Side-chain replacements in a nanobody against a Flavihumibacter Zn-ribbon protein

The target is a DUF2116 family Zn-ribbon domain-containing protein from Flavihumibacter, or possibly one domain of it.

Target sequence: METDKRYCLWCNALLKGRIDKKFCDDSCRNAFNNRRTGDEYNQVRNINHALVRNRRILATTLASGEDSKKVSREILLEQGFQFKYFTQYLSNDPLGPLCFCYDYGYIPLPDEYYLVVRKK

Its site is a surface of beta strands with adjoining loops, and the binder is a nanobody with three binding loops, CDR1, CDR2 and CDR3.

Starting nanobody: EVKLVESGGGLVQPGGSLRLSCAASGFPFEYFYMGWYRQTPGKQRDLVADINPNGATNYGDSVKGRFTISRDNTKNTVYLQMNSLKPEDTAVYYCARGIKKGGDWDFYWGQGTQVTVSS

Predicted starting complex, target first:
Amino acid sequence: METDKRYCLWCNALLKGRIDKKFCDDSCRNAFNNRRTGDEYNQVRNINHALVRNRRILATTLASGEDSKKVSREILLEQGFQFKYFTQYLSNDPLGPLCFCYDYGYIPLPDEYYLVVRKK
Amino acid sequence: EVKLVESGGGLVQPGGSLRLSCAASGFPFEYFYMGWYRQTPGKQRDLVADINPNGATNYGDSVKGRFTISRDNTKNTVYLQMNSLKPEDTAVYYCARGIKKGGDWDFYWGQGTQVTVSS
Repeated sequence: METDKRYCLWCNALLKGRIDKKFCDDSCRNAFNNRRTGDEYNQVRNINHALVRNRRILATTLASGEDSKKVSREILLEQGFQFKYFTQYLSNDPLGPLCFCYDYGYIPLPDEYYLVVRKK
Repeated sequence: EVKLVESGGGLVQPGGSLRLSCAASGFPFEYFYMGWYRQTPGKQRDLVADINPNGATNYGDSVKGRFTISRDNTKNTVYLQMNSLKPEDTAVYYCARGIKKGGDWDFYWGQGTQVTVSS
């Protein structure tokens, strides 16, 4: 019946047989699942890259051998720092949260500065 | 709100000892440089001692060997043990929190505590 027509989720061909059939064959099912799995992996990969980049920026800030260093928010942003990605935070008023990207951290300071530190 | 509260000052005879304390609050203490400075009337504040987050210390020449700075990160407190006190140690002693920015320092100061060494 025309109102009951169903189409393959991958190739959009007309499906015949069981009403719960969603794919022409295993080839279409595998292609559909591989695309979805790849999209999910890319999202995770991008977040992991952001975390690694953040850590590298903080480590480079302390490469001169200092225990801690004051840097502006603008300089961190220019280097590609993404403040929303961290591995741990400690709630600590009144300065705001102390955030860490693995073994390096950043503490908010007045006037859009941060204190970059090594995790203890 | 950042607070630094000094205590332990007072009147002492030459050769005596005092221990100053500075209770800190309002910041993650363990990540900051802390120090003691002193000032006599009409002069600039001079470094007495400082201590970095990892415990490494630095002293002014006139107090080296007589004074010891230390910190207790569990109590958010920095101390100055002052031994073999001399009349020239008479001053107001200030606790300081330091933030290094390039070649300069940005300090937050306590109210100070008076130390008087009577001759």

Numbering runs sequentially along each chain, without an antibody scheme. The target's strands offer hydrophobic side chains, including L98, I107, L109, L115 and V117, and the site also holds acidic E66 and D67 and basic K70 and K120. All structures and changes in binding here are computed rather than measured, reflecting how a structure prediction model scores each variant's interface. Each mutant is made from, and compared with, the best design so far, called the parent.

1. What happens when N52K puts a lysine in CDR2? The mutant comes out about level in the prediction, and the parent stays. The asparagine hydrogen-bonds to the target's D67, whereas the lysine only grazes it, and the binder's N54 also loses its hydrogen bond to the target's K120. These bonds may matter little, or a positive charge near D67 may offset their loss.

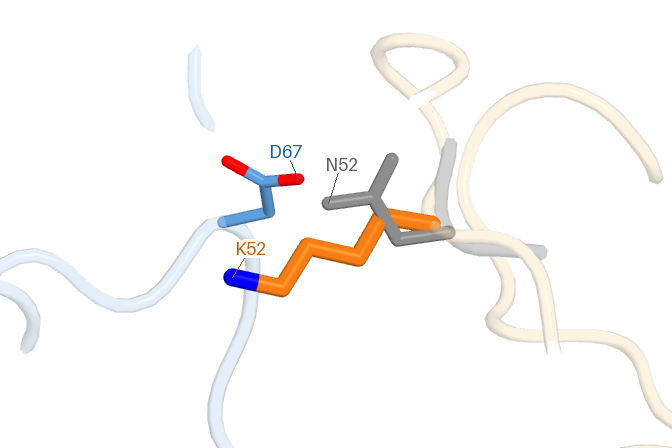
N52K beside the target's D67, with the old side chain gray, the new one orange and the target's residues blue. Throughout, dashed lines are the polar contacts of just the one model drawn; only those that persist from model to model count as bonds in the text.

2. How does the nanobody fare with E30Y and Y31A in CDR1 and I99Q in CDR3? It is inferior by the score. In the parent, E30 rests against the target's K120, Y31 against its L98, I107, V117 and K120, and I99 against its K70 and L109. The mutant cannot be placed reliably, so its contacts are unknown. Lost hydrophobic packing is a plausible cause, though no single replacement can be blamed.

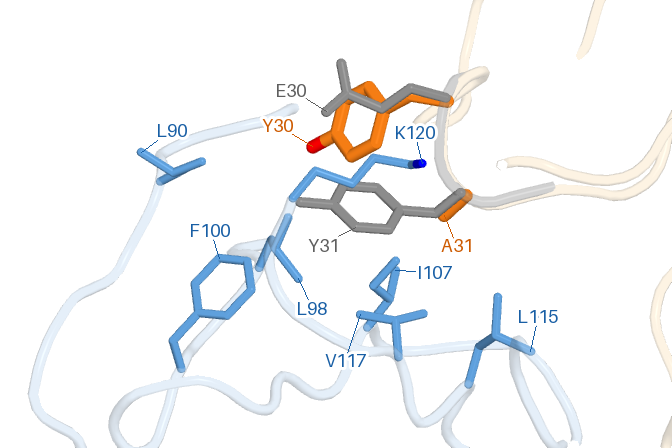
Y31A and E30Y, overlaid on the parent's pose, with target residues including L98, I107, V117 and K120.

3. What about Y31E together with D106W in CDR3? The pair brings a predicted loss. One replacement puts a charge where a ring meets hydrophobic target residues, and the other removes a salt bridge to the target's K70. Either could be costly, but the model offers no dependable arrangement to inspect.

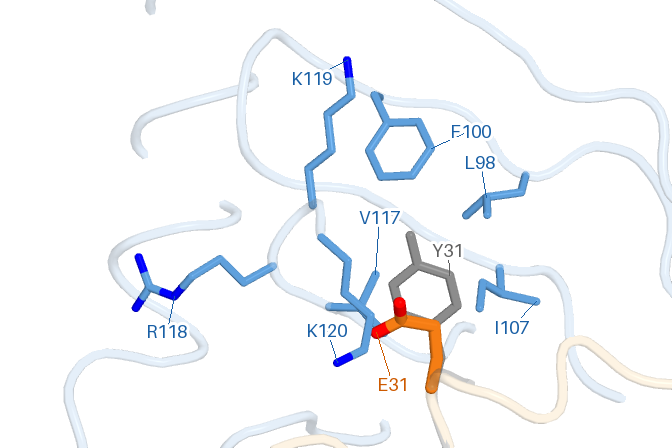
Y31E, overlaid on the parent's pose, near the target's L98, I107, V117 and K120.

4. What does P53Y do in CDR2? This mutant comes out behind in the prediction. The proline lies against the target's D67, and its backbone hydrogen-bonds to the target's K120. With tyrosine the docking becomes uncertain, perhaps because the turn needs proline's compact, rigid ring.

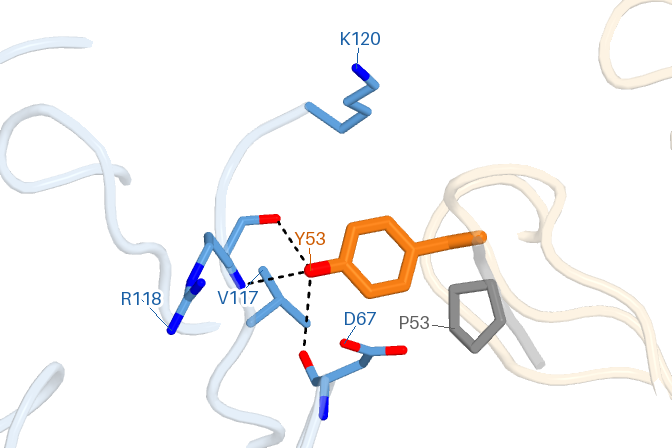
P53Y with the target's D67, V117, R118 and K120.

5. Where does the combination of G26N, Y31W and I99Q land? It lands below the parent by the score. The binder's G26, in CDR1, only skims the target's P94 and L95, while the other two positions are well packed. Tryptophan adds bulk and glutamine adds polarity, but without a trustworthy pose their effects remain guesses.

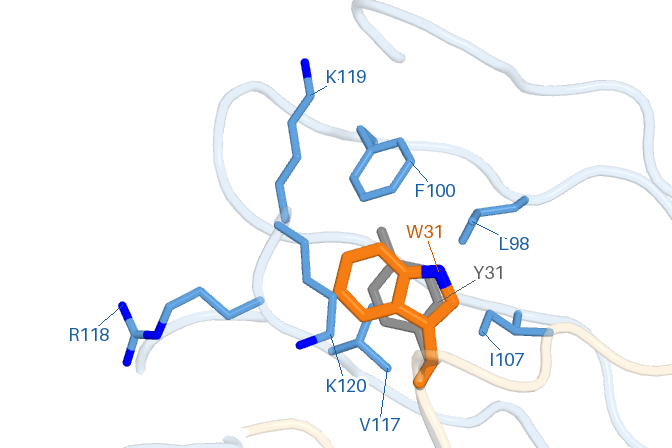
Y31W, superimposed on the parent's pose, near the target's L98, F100, I107 and V117.

6. Suppose CDR2 takes both N52A and N54W: what follows? A predicted loss follows. Both asparagines hydrogen-bond to the target's D67, and N54 also reaches its K120. The new contacts are unresolved, but two largely nonpolar side chains probably suit these charged loops poorly.

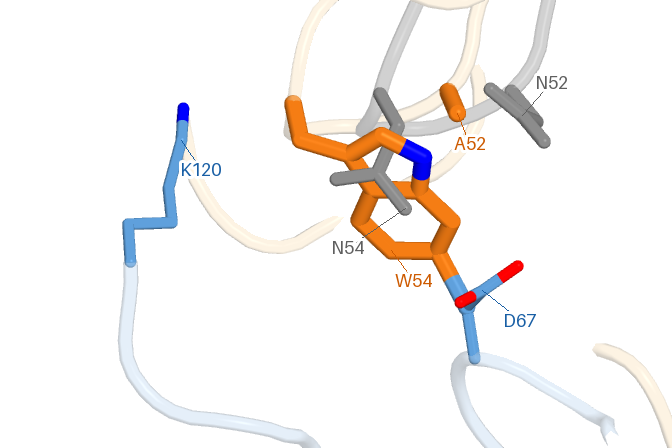
N54W and N52A with the target's D67 and K120.

7. How does Y31W do alongside N54E? The mutant is inferior by the score, and its position on the target is unsettled. Tryptophan may crowd the patch that tyrosine covers, while glutamate puts a negative charge where asparagine bonds to the target's acidic D67. The two effects cannot be separated.

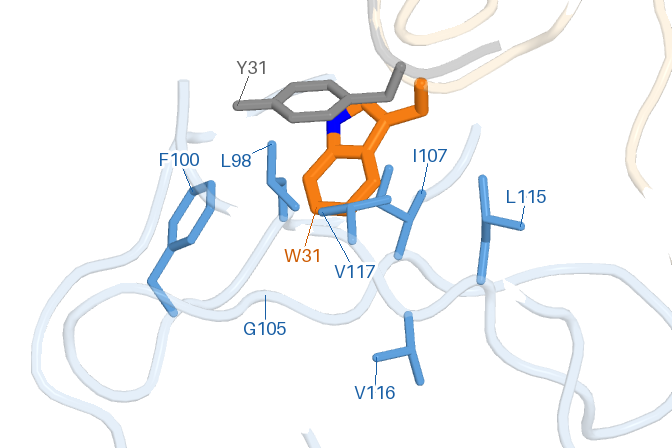
Y31W, set onto the parent's pose, near the target's L98, F100, I107, L115 and V117.

8. What comes of N52D with I99L and K100L in CDR3? Together they fall behind in the prediction. Aspartate could repel the target's D67, leucine reshapes the side chain lying on its K70 and L109, and the binder loses a lysine near its E66. No reliable pose emerges to distinguish these explanations.

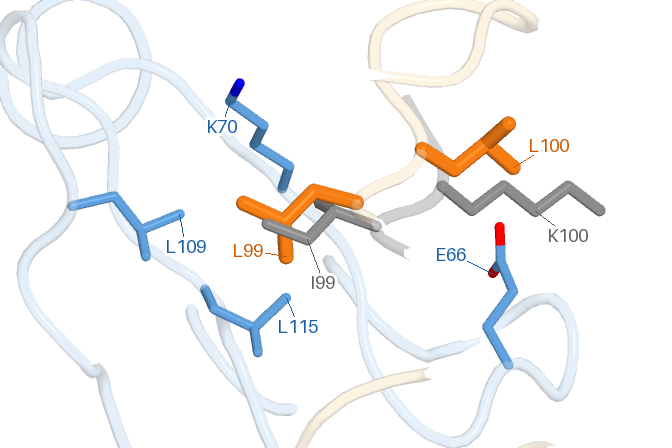
I99L and K100L with the target's E66, K70, L109 and L115.

9. And what of K100L alone? It gives a predicted loss, with no clear placement. The parent's lysine only brushes the target's E66, K69 and K70, so direct contacts explain little. Longer-range attraction to E66, which leucine cannot supply, may contribute.

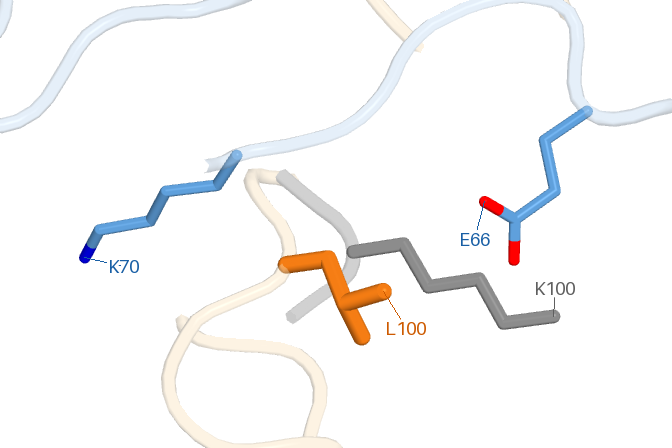
K100L, overlaid on the parent's pose, with the target's E66 and K70.

10. What is the effect of F27M and E30K in CDR1, plus D106W? By the score, the mutant is inferior. The parent's F27 makes only glancing contact with the target's N92 and L95. The other replacements each remove an acid beside a target lysine, K120 or K70, and E30K reverses the charge. Poorer charge matching is a reasonable inference, although the mutant's geometry is uncertain.

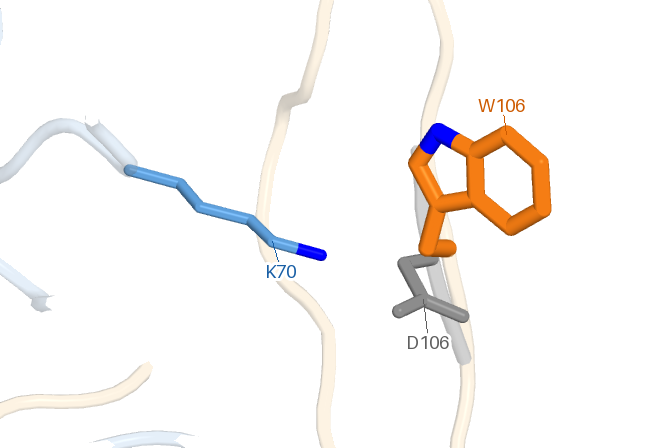
D106W, superimposed on the parent's pose, with the target's K70.

11. What if each loop takes one replacement, P28V, N54S and K101G? The mutant comes out ahead in the prediction and becomes the parent. Valine gives up most of proline's packing against the target's L95 and I107, and serine keeps a hydrogen bond to its D67 but not its K120. Glycine removes a positive charge pressed against the target's K70. Relief of that repulsion could outweigh the lost contacts, though none of the three is tested alone.

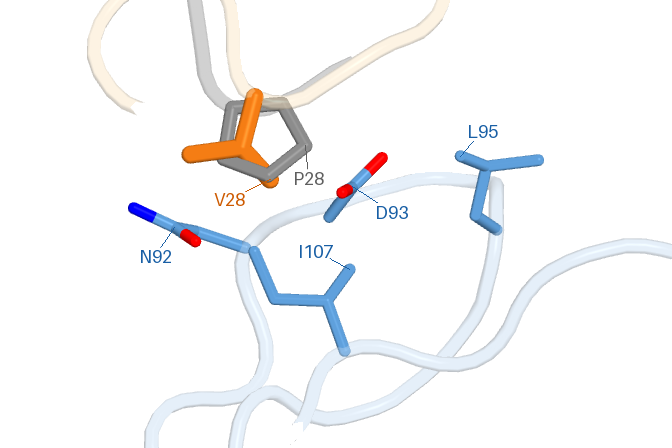
P28V with the target's N92, D93, L95 and I107.

12. How does Y31F, which removes just a hydroxyl, compare? It is inferior by the score, so tyrosine stays. Phenylalanine still meets the target's L98, I107 and V117 and adds its F100, but both this ring and the binder's E30 lose their packing against the target's K120. The hydroxyl may help seat the ring where it can span the hydrophobic patch and that lysine.

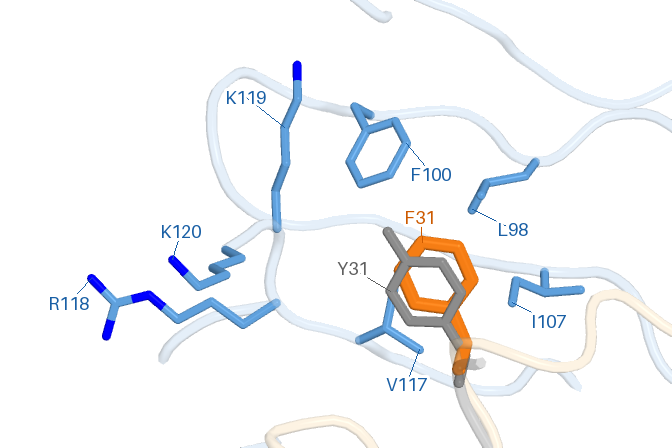
Y31F among target residues including L98, F100, I107, V117 and K120.

13. What do the conservative replacements D106E and F107Y do in CDR3? They yield a predicted gain, and both are carried forward. Glutamate keeps the salt bridge to the target's K70 and, being longer, also lies against that lysine. The binder's residue 107 has no steady target contact before or after, while its V28 now settles against the target's I107. The added packing may explain the gain, but the credit belongs to the pair.

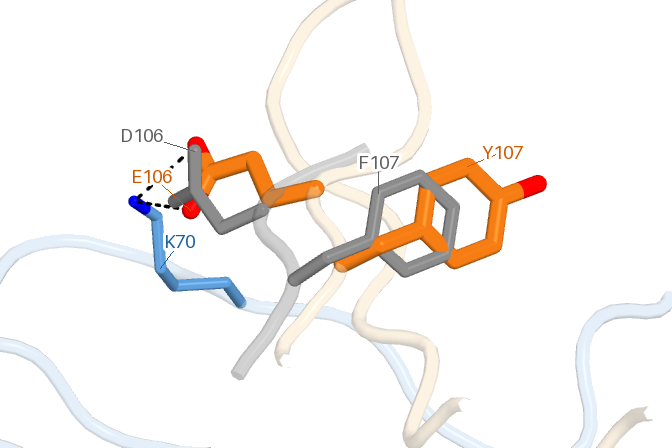
D106E and F107Y with the target's K70.

14. What does I99Q do by itself? It causes a large predicted loss. Isoleucine fits against the target's K70 and L109, whereas glutamine makes only faint contact with those two and L115. A polar amide seems a poor substitute for a branched hydrocarbon beside leucines and the stalk of a lysine.

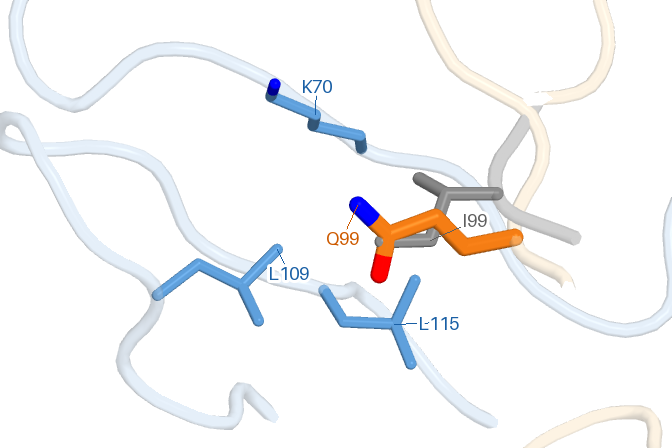
I99Q with the target's K70, L109 and L115.

15. How do S54N, I99L and G101R fare together? They come out behind in the prediction. Asparagine loses serine's hydrogen bond to the target's D67, and leucine shifts from the target's L109 to its L115 while staying against K70. Arginine gains packing and a hydrogen bond with the target's Y113, but returns a positive charge to the vicinity of K70. Renewed repulsion is one possible cause among the three changes.

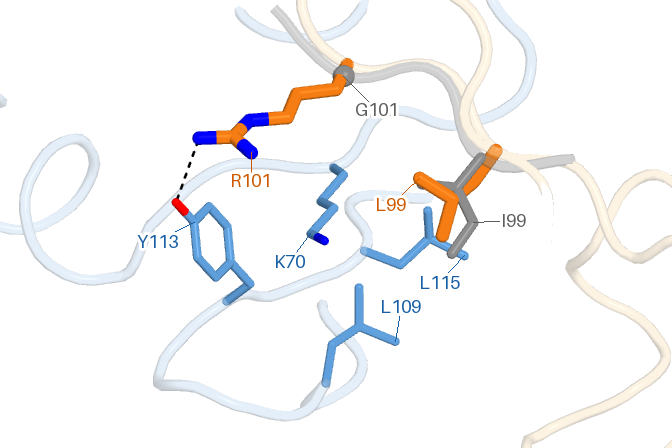
I99L and G101R with the target's K70, L109, Y113 and L115.

16. What happens with V28R in CDR1? The mutant is superior by the score and becomes the parent. Valine contacts the target's N92 and I107, while arginine stretches across its L95, L98 and I107 and hydrogen-bonds to the backbone of its G96. A long stalk with a polar tip appears to suit this patch, even though the binder's N52 loses its hydrogen bond to the target's D67.

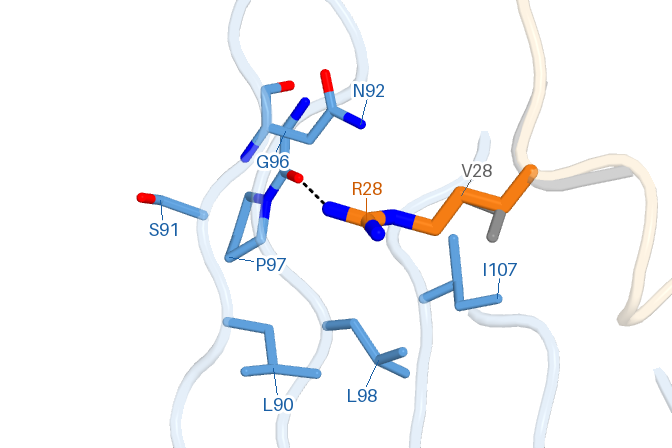
V28R with target residues including N92, G96, L98 and I107.

This last mutant is the best overall, differing from the start by P28R, N54S, K101G, D106E and F107Y. It comes out far ahead of the start in the prediction, with an interface modelled at moderate confidence.

Final nanobody: EVKLVESGGGLVQPGGSLRLSCAASGFRFEYFYMGWYRQTPGKQRDLVADINPSGATNYGDSVKGRFTISRDNTKNTVYLQMNSLKPEDTAVYYCARGIKGGGDWEYYWGQGTQVTVSS

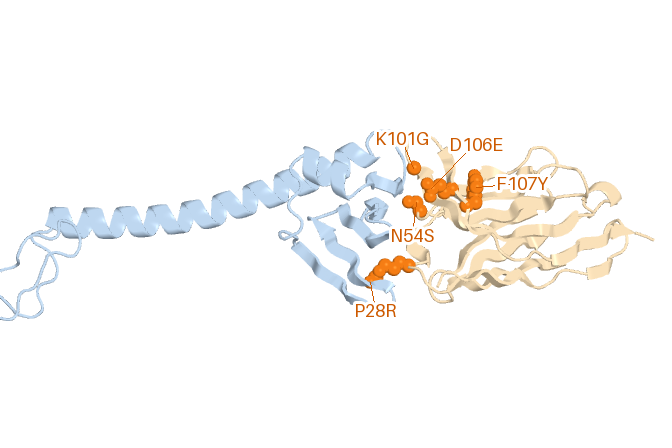
The final complex, with the target pale blue, the binder pale orange and the side chains that differ from the start as orange spheres.

So what does this target want from a binder? On the hydrophobic strands, the predictions favor tyrosine at binder position 31, isoleucine at 99 and, at 28, an arginine that both packs and reaches the target's backbone. The binder's F32 adds contact with the target's L109 and L115, though it is never varied.

Around the charged residues, the predictions favor complementary partners: the binder's E106 with the target's K70, its K100 with the target's E66 and, less certainly, its E30 beside the target's K120. Near the target's D67, they favor proline at binder position 53 and apparently a small hydrogen-bonding serine at 54, while 52 tolerates lysine.

They argue against glutamine at binder position 99, leucine at 100, tyrosine at 53 and even the loss of a hydroxyl at 31. On the evidence of combined replacements, they also disfavor a positive charge at 101, next to the target's K70.